# Designing a minibinder against a Vulcanisaeta carbon monoxide dehydrogenase

The target was a Vulcanisaeta protein annotated as carbon monoxide dehydrogenase, possibly a single domain of it. The site was a largely helical stretch and its neighboring loops, approached by a 68-residue binder with three helices. Every structure and binding outcome here was computed, not measured.

Target sequence: MARVHYDGSFEVDKSRDFVYNFLIDPRNIASIIPGVESVDVIDPDNFKVRASMGVGAVKGTINITAKFTEKKPPESAKVVGRGSGMQSTMDFEIGFRLEEPSSGRTKVNWYFDGNVGGLIGSMGARVLDPVAQKIVQDSVEKLRQRLS

Starting binder: DMSKEEVIKEVIETLFALLEIEKKEEGESEEKVENKKKEFKKNVKKMSKKALKELLKMLQELLKEELQ

The predicted pose of the binder on its target:
């Protein structure tokens, strides 16, 4: 089992209400996941994502089940979920908190916490960290671009 | 050209060196490290030779960085 944590912030020229409504839409969140193949929105709080990912030439399908466990419009929300694939599992929590430093501009503060088990988790943090960090940072960059 | 078994051996040696470094630097218990080693050995045989060669390359680069 290996734990990962990433966080950061960025600003965009969109109102806090706009950013909040964008981020709580599961289709928008799924679209920034590298290798996303499909998203199944069960209801506003529950969704599933299938994505293909790889470590080098090893590719596999990851199936993600996710749920919004907290929504505080227009300020913050949390998603918890579980992913499985490539003989591995991950439990995760993702959160964001929005600030409006000036009218029409939003600061997005985000975090990702994950707990990886199975094959990939058994490789330890030294192996997992650079791979997971790249996936998360690429996703956040795509999110920033979508909101720009 | 390496056989699949030879690649597995090299993957295990390289990964376990990284796990020992992690143990020392993070203060992990011997029990936790041995559990990771056991879990990895259980699953590594299911990987293709191609995937194992790619993993080995990544592990060797990481180990080289740790030893700098």
């Amino acid at each position: 089992m290996a734990r990962v944590h990433y966080d950061g912030s960025f600003e965009v020229d969109k109102s806090r209400d706009f950013v909040y409504n964008f981020l709580i839409d599961p289709r928008n969140i799924a679209s920034i996941i590298p290798g996303v193949e499909s998203v199944d929105v069960i209801d506003p709080d529950n969704f599933k994502v299938r994505a293909s990912m790889g470590v080098g030439a090893v590719k596999g399908t990851i199936n993600i089940t996710a749920k919004f466990t907290e929504k505080k419009p227009p300020e913050s929300a949390k998603v918890v979920g579980r992913g499985s694939g490539m003989q591995s599992t991950m439990d995760f929590e993702i959160g964001f908190r929005l600030e409006e430093p000036s009218s029409g501009r939003t600061k997005v503060n985000w975090y990702f916490d994950g707990n990886v088990g199975g094959l990939i988790g058994s490789m330890g943090a030294r192996v997992l960290d650079p791979v997971a960090q790249k996936i998360v940072q690429d996703s956040v960059e795509k999110l920033r671009q979508r909101l720009s | 050209d390496m056989s699949k078994e030879e690649v597995i051996k090299e993957v295990i040696e390289t990964l376990f060196a990284l796990l020992e470094i992690e143990k020392k630097e993070e203060g992990e218990s011997e029990e936790k490290v041995e559990n990771k080693k056991k879990e990895f050995k259980k699953n590594v045989k299911k990987m293709s030779k191609k995937a194992l060669k790619e993993l080995l390359k990544m592990l060797q680069e990481l180990l080289k960085e740790e030893l700098q």

At the start, binder L15, F40, M47, L55, L59 and L62 covered the hydrophobic target residues L119, M123 and V127, while binder E25, E26 and E66 formed salt bridges with target R126. Each mutant carried substitutions in the binder and was compared with the incumbent, the best design up to that point.

## The hydrophobic patch

F40→Y in helix 2 with A51→V in helix 3 was predicted to bind far worse. F40 had rested on target L119 and M123, whereas A51 had no consistent contact. A hydroxyl may be costly on such a greasy surface, but the mutant had no reliable modelled pose, and neither substitution could be singled out.

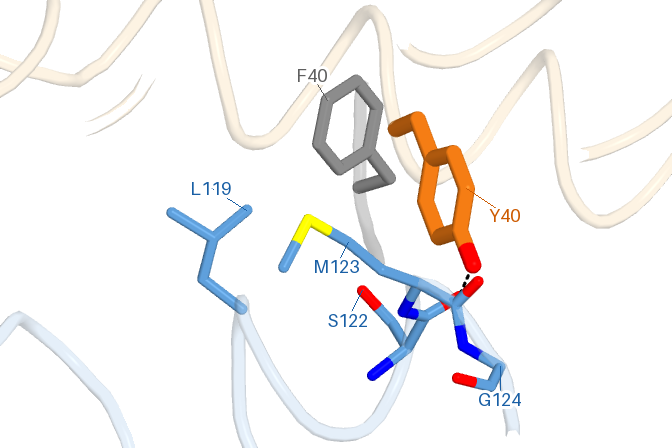
F40→Y beside target L119, S122, M123 and G124, with the old side chain gray, the new one orange and target residues blue. The close-ups each come from a single predicted structure, whose polar contacts are dashed; the description keeps to bonds found in a majority of the models.

L18→H in helix 1 was predicted to bind worse. The leucine had only grazed target R126 and V127. Histidine sat against V127, but binder E26 lost its salt bridge to R126, even as binder I21 and E22 gained contact with that arginine. A polar ring may have been a poor partner for valine.

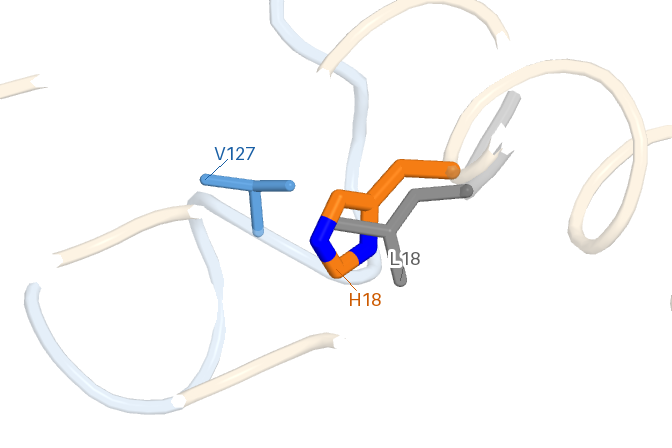
L18→H next to target V127.

## Around target R126 and the N-terminus

E26→D in helix 1 with K36→N in helix 2 was predicted to bind better and became the incumbent. The shorter aspartate preserved the salt bridge to target R126. Asparagine stayed against target S122 and added a hydrogen bond to the backbone of target M1, a natural role for an amide. Binder I21 and E22 also picked up contact with R126. The credit belonged to the pair.

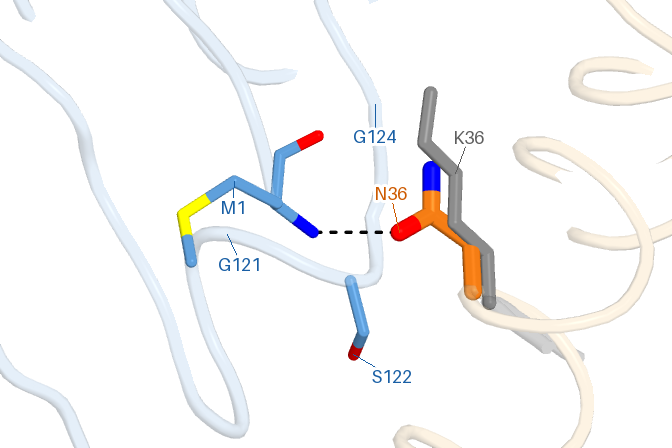
K36→N among target M1, G121, S122 and G124.

E25→M in helix 1 left predicted binding about the same, so it was not kept. A salt bridge to target R126 gave way to a glancing contact. With binder D26 and E66 nearby, the arginine may already have had enough acidic partners.

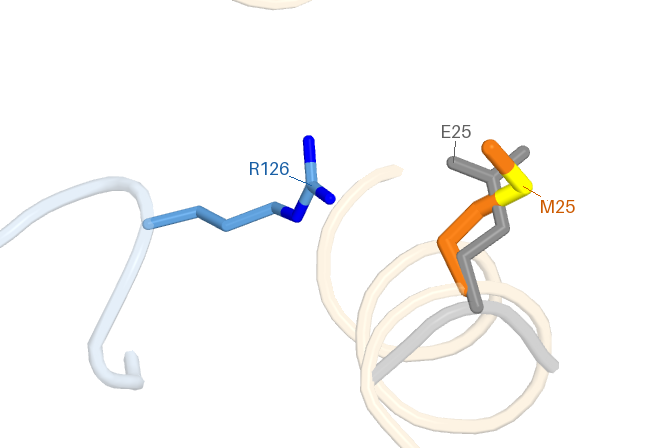
E25→M beside target R126.

The mutant combining F40→N and E66→W was predicted to bind far worse. It removed both the ring on target L119 and M123 and helix 3's salt bridge to target R126. No dependable pose emerged, so the separate effects could not be read.

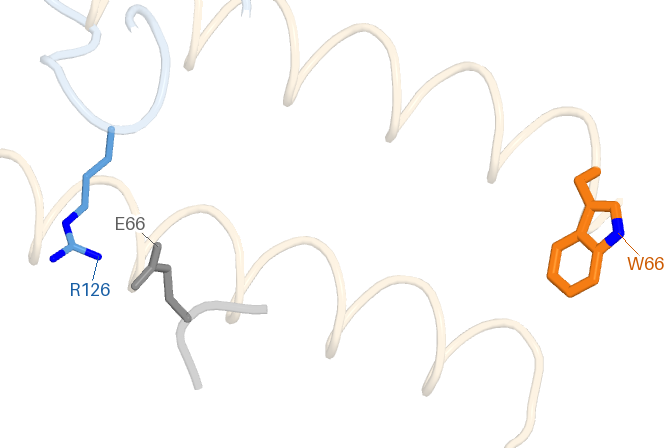
E66→W near target R126, with the mutant overlaid on the earlier design's pose.

E22→Y in helix 1 made little difference to predicted binding and was dropped. Glutamate had hydrogen-bonded to the backbone of target A125 and R126, whereas tyrosine simply leaned on R126. Binder F40 gained a backbone hydrogen bond to target S122, while binder I21, L59 and E66 lost packing. The glutamate's hydrogen bonds appeared replaceable.

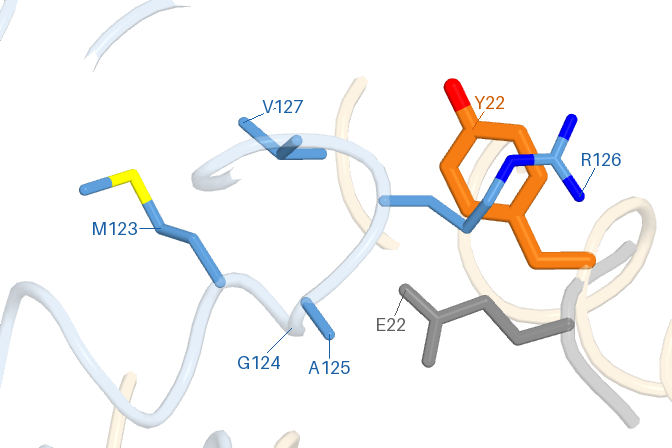
E22→Y along target M123 through V127.

N36→R together with A51→K was predicted to bind worse. Arginine retained the contacts with target M1 and S122 and reached target G124, while the lysine merely brushed target K59. Binder E22 lost its hydrogen bond to target R126, and binder K46 left target Q87. Added positive charge might have been unwelcome, particularly near K59, but neither substitution was tested alone.

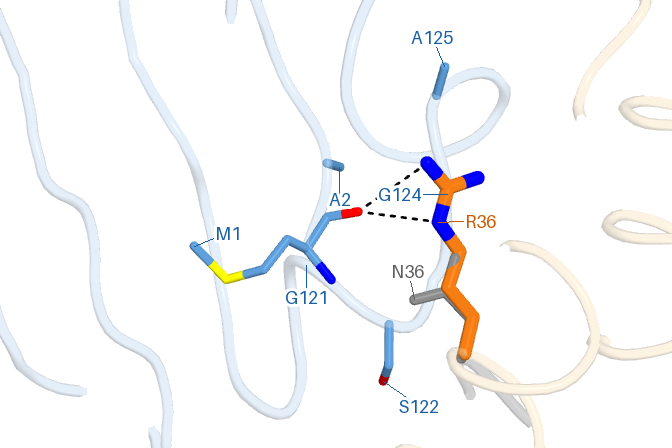
N36→R near target M1, A2, G121, S122, G124 and A125.

## Target M123 and the flanks of helix 3

With L15→V in helix 1, the design was predicted to bind better, and this mutant took over as incumbent. Both side chains lay against target M123, and binder E22 actually lost contacts with target G124 and R126. The smaller side chain may have fitted more comfortably, though the contacts did not explain the gain.

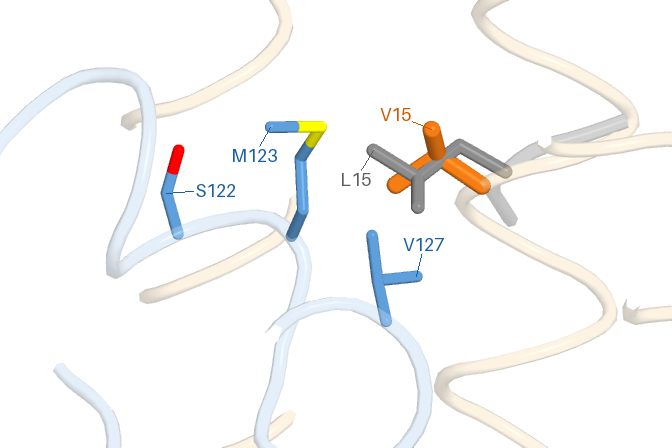
L15→V beside target S122, M123 and V127.

E54→D in helix 3 was predicted to bind about as well as the incumbent, which stayed. Either acid touched target A57, suggesting that length mattered little there.

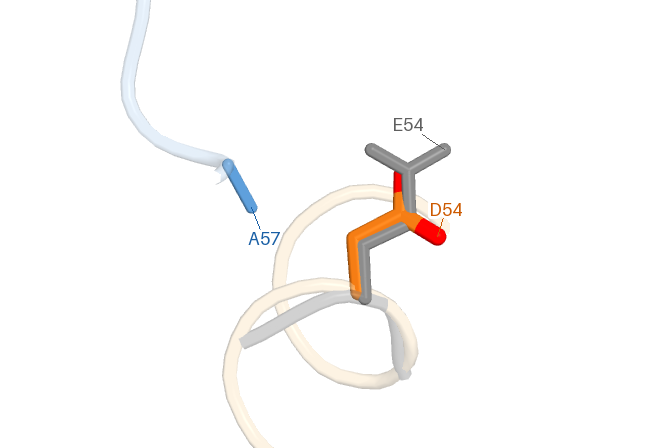
E54→D next to target A57.

Predicted binding was also essentially unchanged by E66→Y, and the glutamate was retained. Tyrosine still lay against target R126, but exchanged the salt bridge for a hydrogen bond to its backbone. That may have been an even trade, and it showed that the charge at 66 was dispensable in this setting.

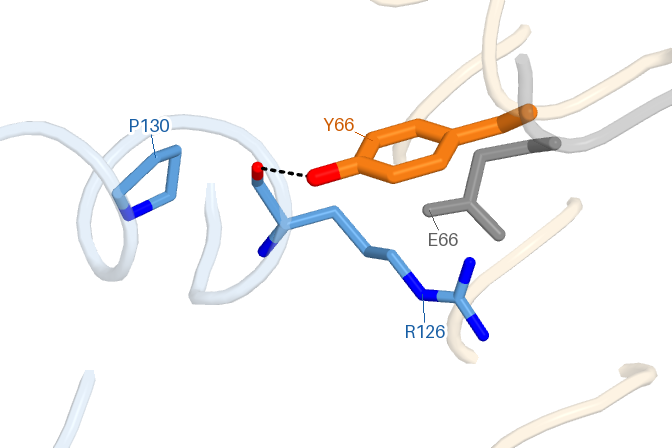
E66→Y near target R126 and P130.

## The target-facing side of helix 2

F40→M with A51→L was predicted to bind worse. Methionine still reached target L119 and M123, but lost the packing and backbone hydrogen bond that F40 now made with target S122. Binder E39 also came off target G118. Leucine found a new contact on target V58, which was not enough for the pair to break even.

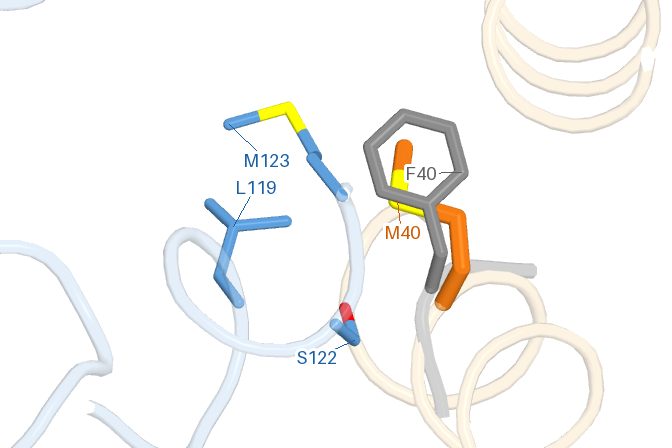
F40→M against target L119, S122 and M123.

Pairing K32→L with N36→G gave a mutant predicted to bind far worse. Binder K32 had rested on target M1, and N36 had bonded to its backbone and touched target S122. Glycine has no side chain for that job and tends to destabilize helices. Both explanations remained tentative, since the model found no convincing pose and K32 had changed too.

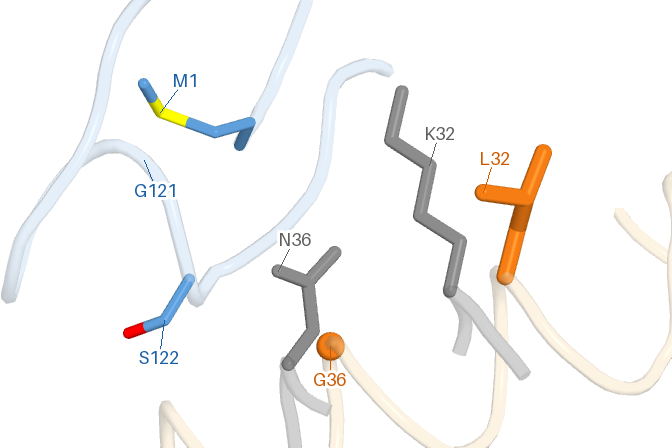
N36→G and K32→L near target M1, G121 and S122.

F40→M alone was predicted to bind worse. Methionine held only target M123, giving up L119 and S122, and binder E39 lost target G118 and S122. This isolated position 40: a broad, rigid ring seemed to span the patch and support neighboring contacts better than a flexible hydrophobic chain.

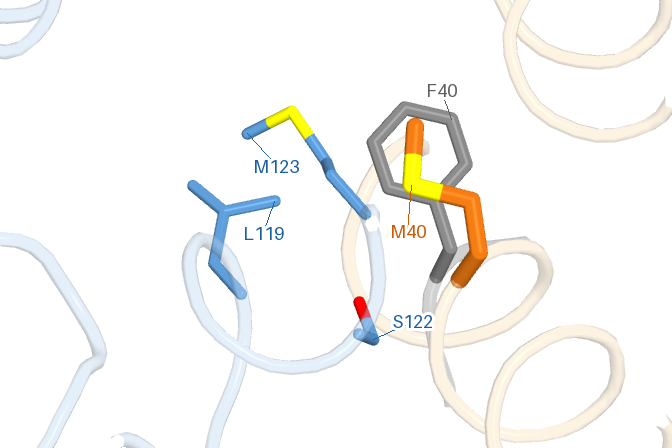
F40→M alone, with target L119, S122 and M123.

## The loops and polar rim

N43→E in helix 2 with M58→E in helix 3 was predicted to bind better and became the incumbent. E43 kept the asparagine's contact with target L119 and added hydrogen bonding to target Q87. M58 had only skimmed target G56 and V127, whereas E58 settled against target G56 and A57 and bonded to the A57 backbone. Carboxylates are good acceptors for side-chain and backbone amides, so either substitution, or both, could have supplied the gain.

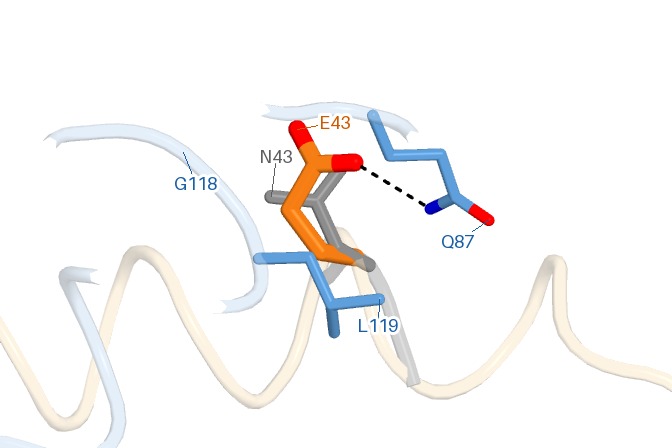
N43→E beside target Q87, G118 and L119.

The combination of E22→I and L59→I was predicted to bind far worse. By then, binder E22 only grazed target G124, A125 and R126, while binder L59 sat on target V127. Isoleucine branches close to the backbone and might have disturbed the helices or their packing, but without a reliable pose the cause stayed open.

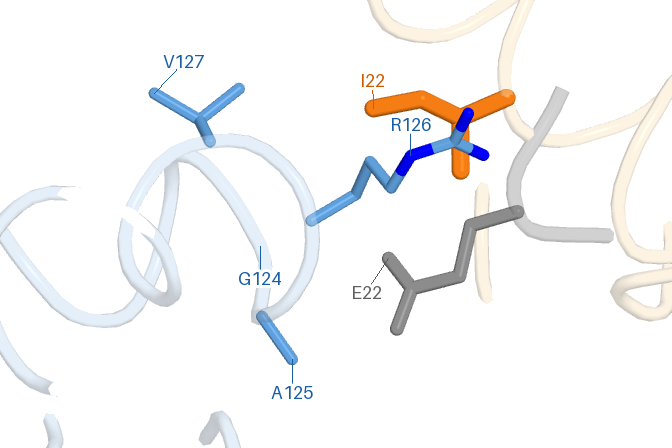
E22→I along target G124 through V127.

E22→Q with N36→Q was predicted to bind worse. Q22 hydrogen-bonded to the backbone of target A125, but Q36 lost the bond to target M1 and only brushed its surroundings. Target R126 gained packing from binder E25 and lost it from binder I21 and E66. Glutamine may have been poorly sized for the M1 bond, although the two substitutions were not separated.

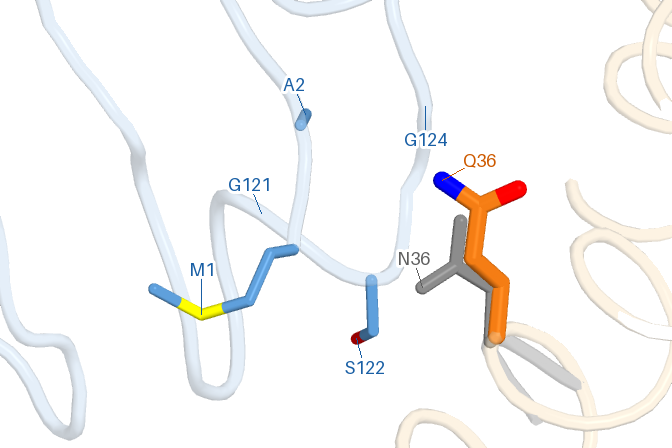
N36→Q near target M1, A2, G121, S122 and G124.

## What the target wants from a binder

The best design carried L15→V, E26→D, K36→N, N43→E and M58→E. It had a confidently modelled interface and was predicted to bind far better than the starting binder.

Final binder: DMSKEEVIKEVIETVFALLEIEKKEDGESEEKVENNKKEFKKEVKKMSKKALKELLKELQELLKEELQ

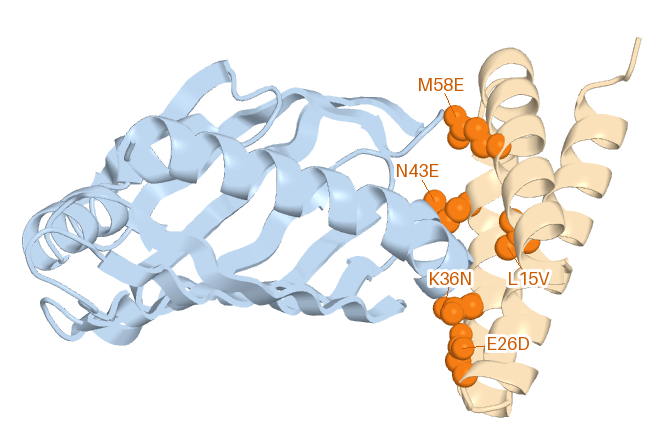
The final complex, with the target pale blue, the binder pale orange and side chains that differ from the start as orange spheres.

The predictions favored a hydrophobic center over target L119, M123 and V127. Binder F40 spanned L119 and M123, and every mutant that replaced it fared worse. Valine was preferred to leucine at binder position 15. Binder L19 and L55 also covered M123, M47 met L119, and L59 and L62 covered V127.

Around that center, the predictions favored polar side chains that reached specific partners: binder N36 for the target M1 backbone, E43 for target Q87 and E58 for the target A57 backbone, though each arrived as part of a pair. Binder E25, D26 and E66 surrounded target R126, but the charge at either 25 or 66 could be given up with little predicted effect.

The clearest substitutions to avoid were methionine at binder position 40 and histidine at 18. On evidence from pairs only, the predictions also argued against tyrosine or asparagine at 40, replacing N36, enlarging A51, and putting isoleucine at both 22 and 59.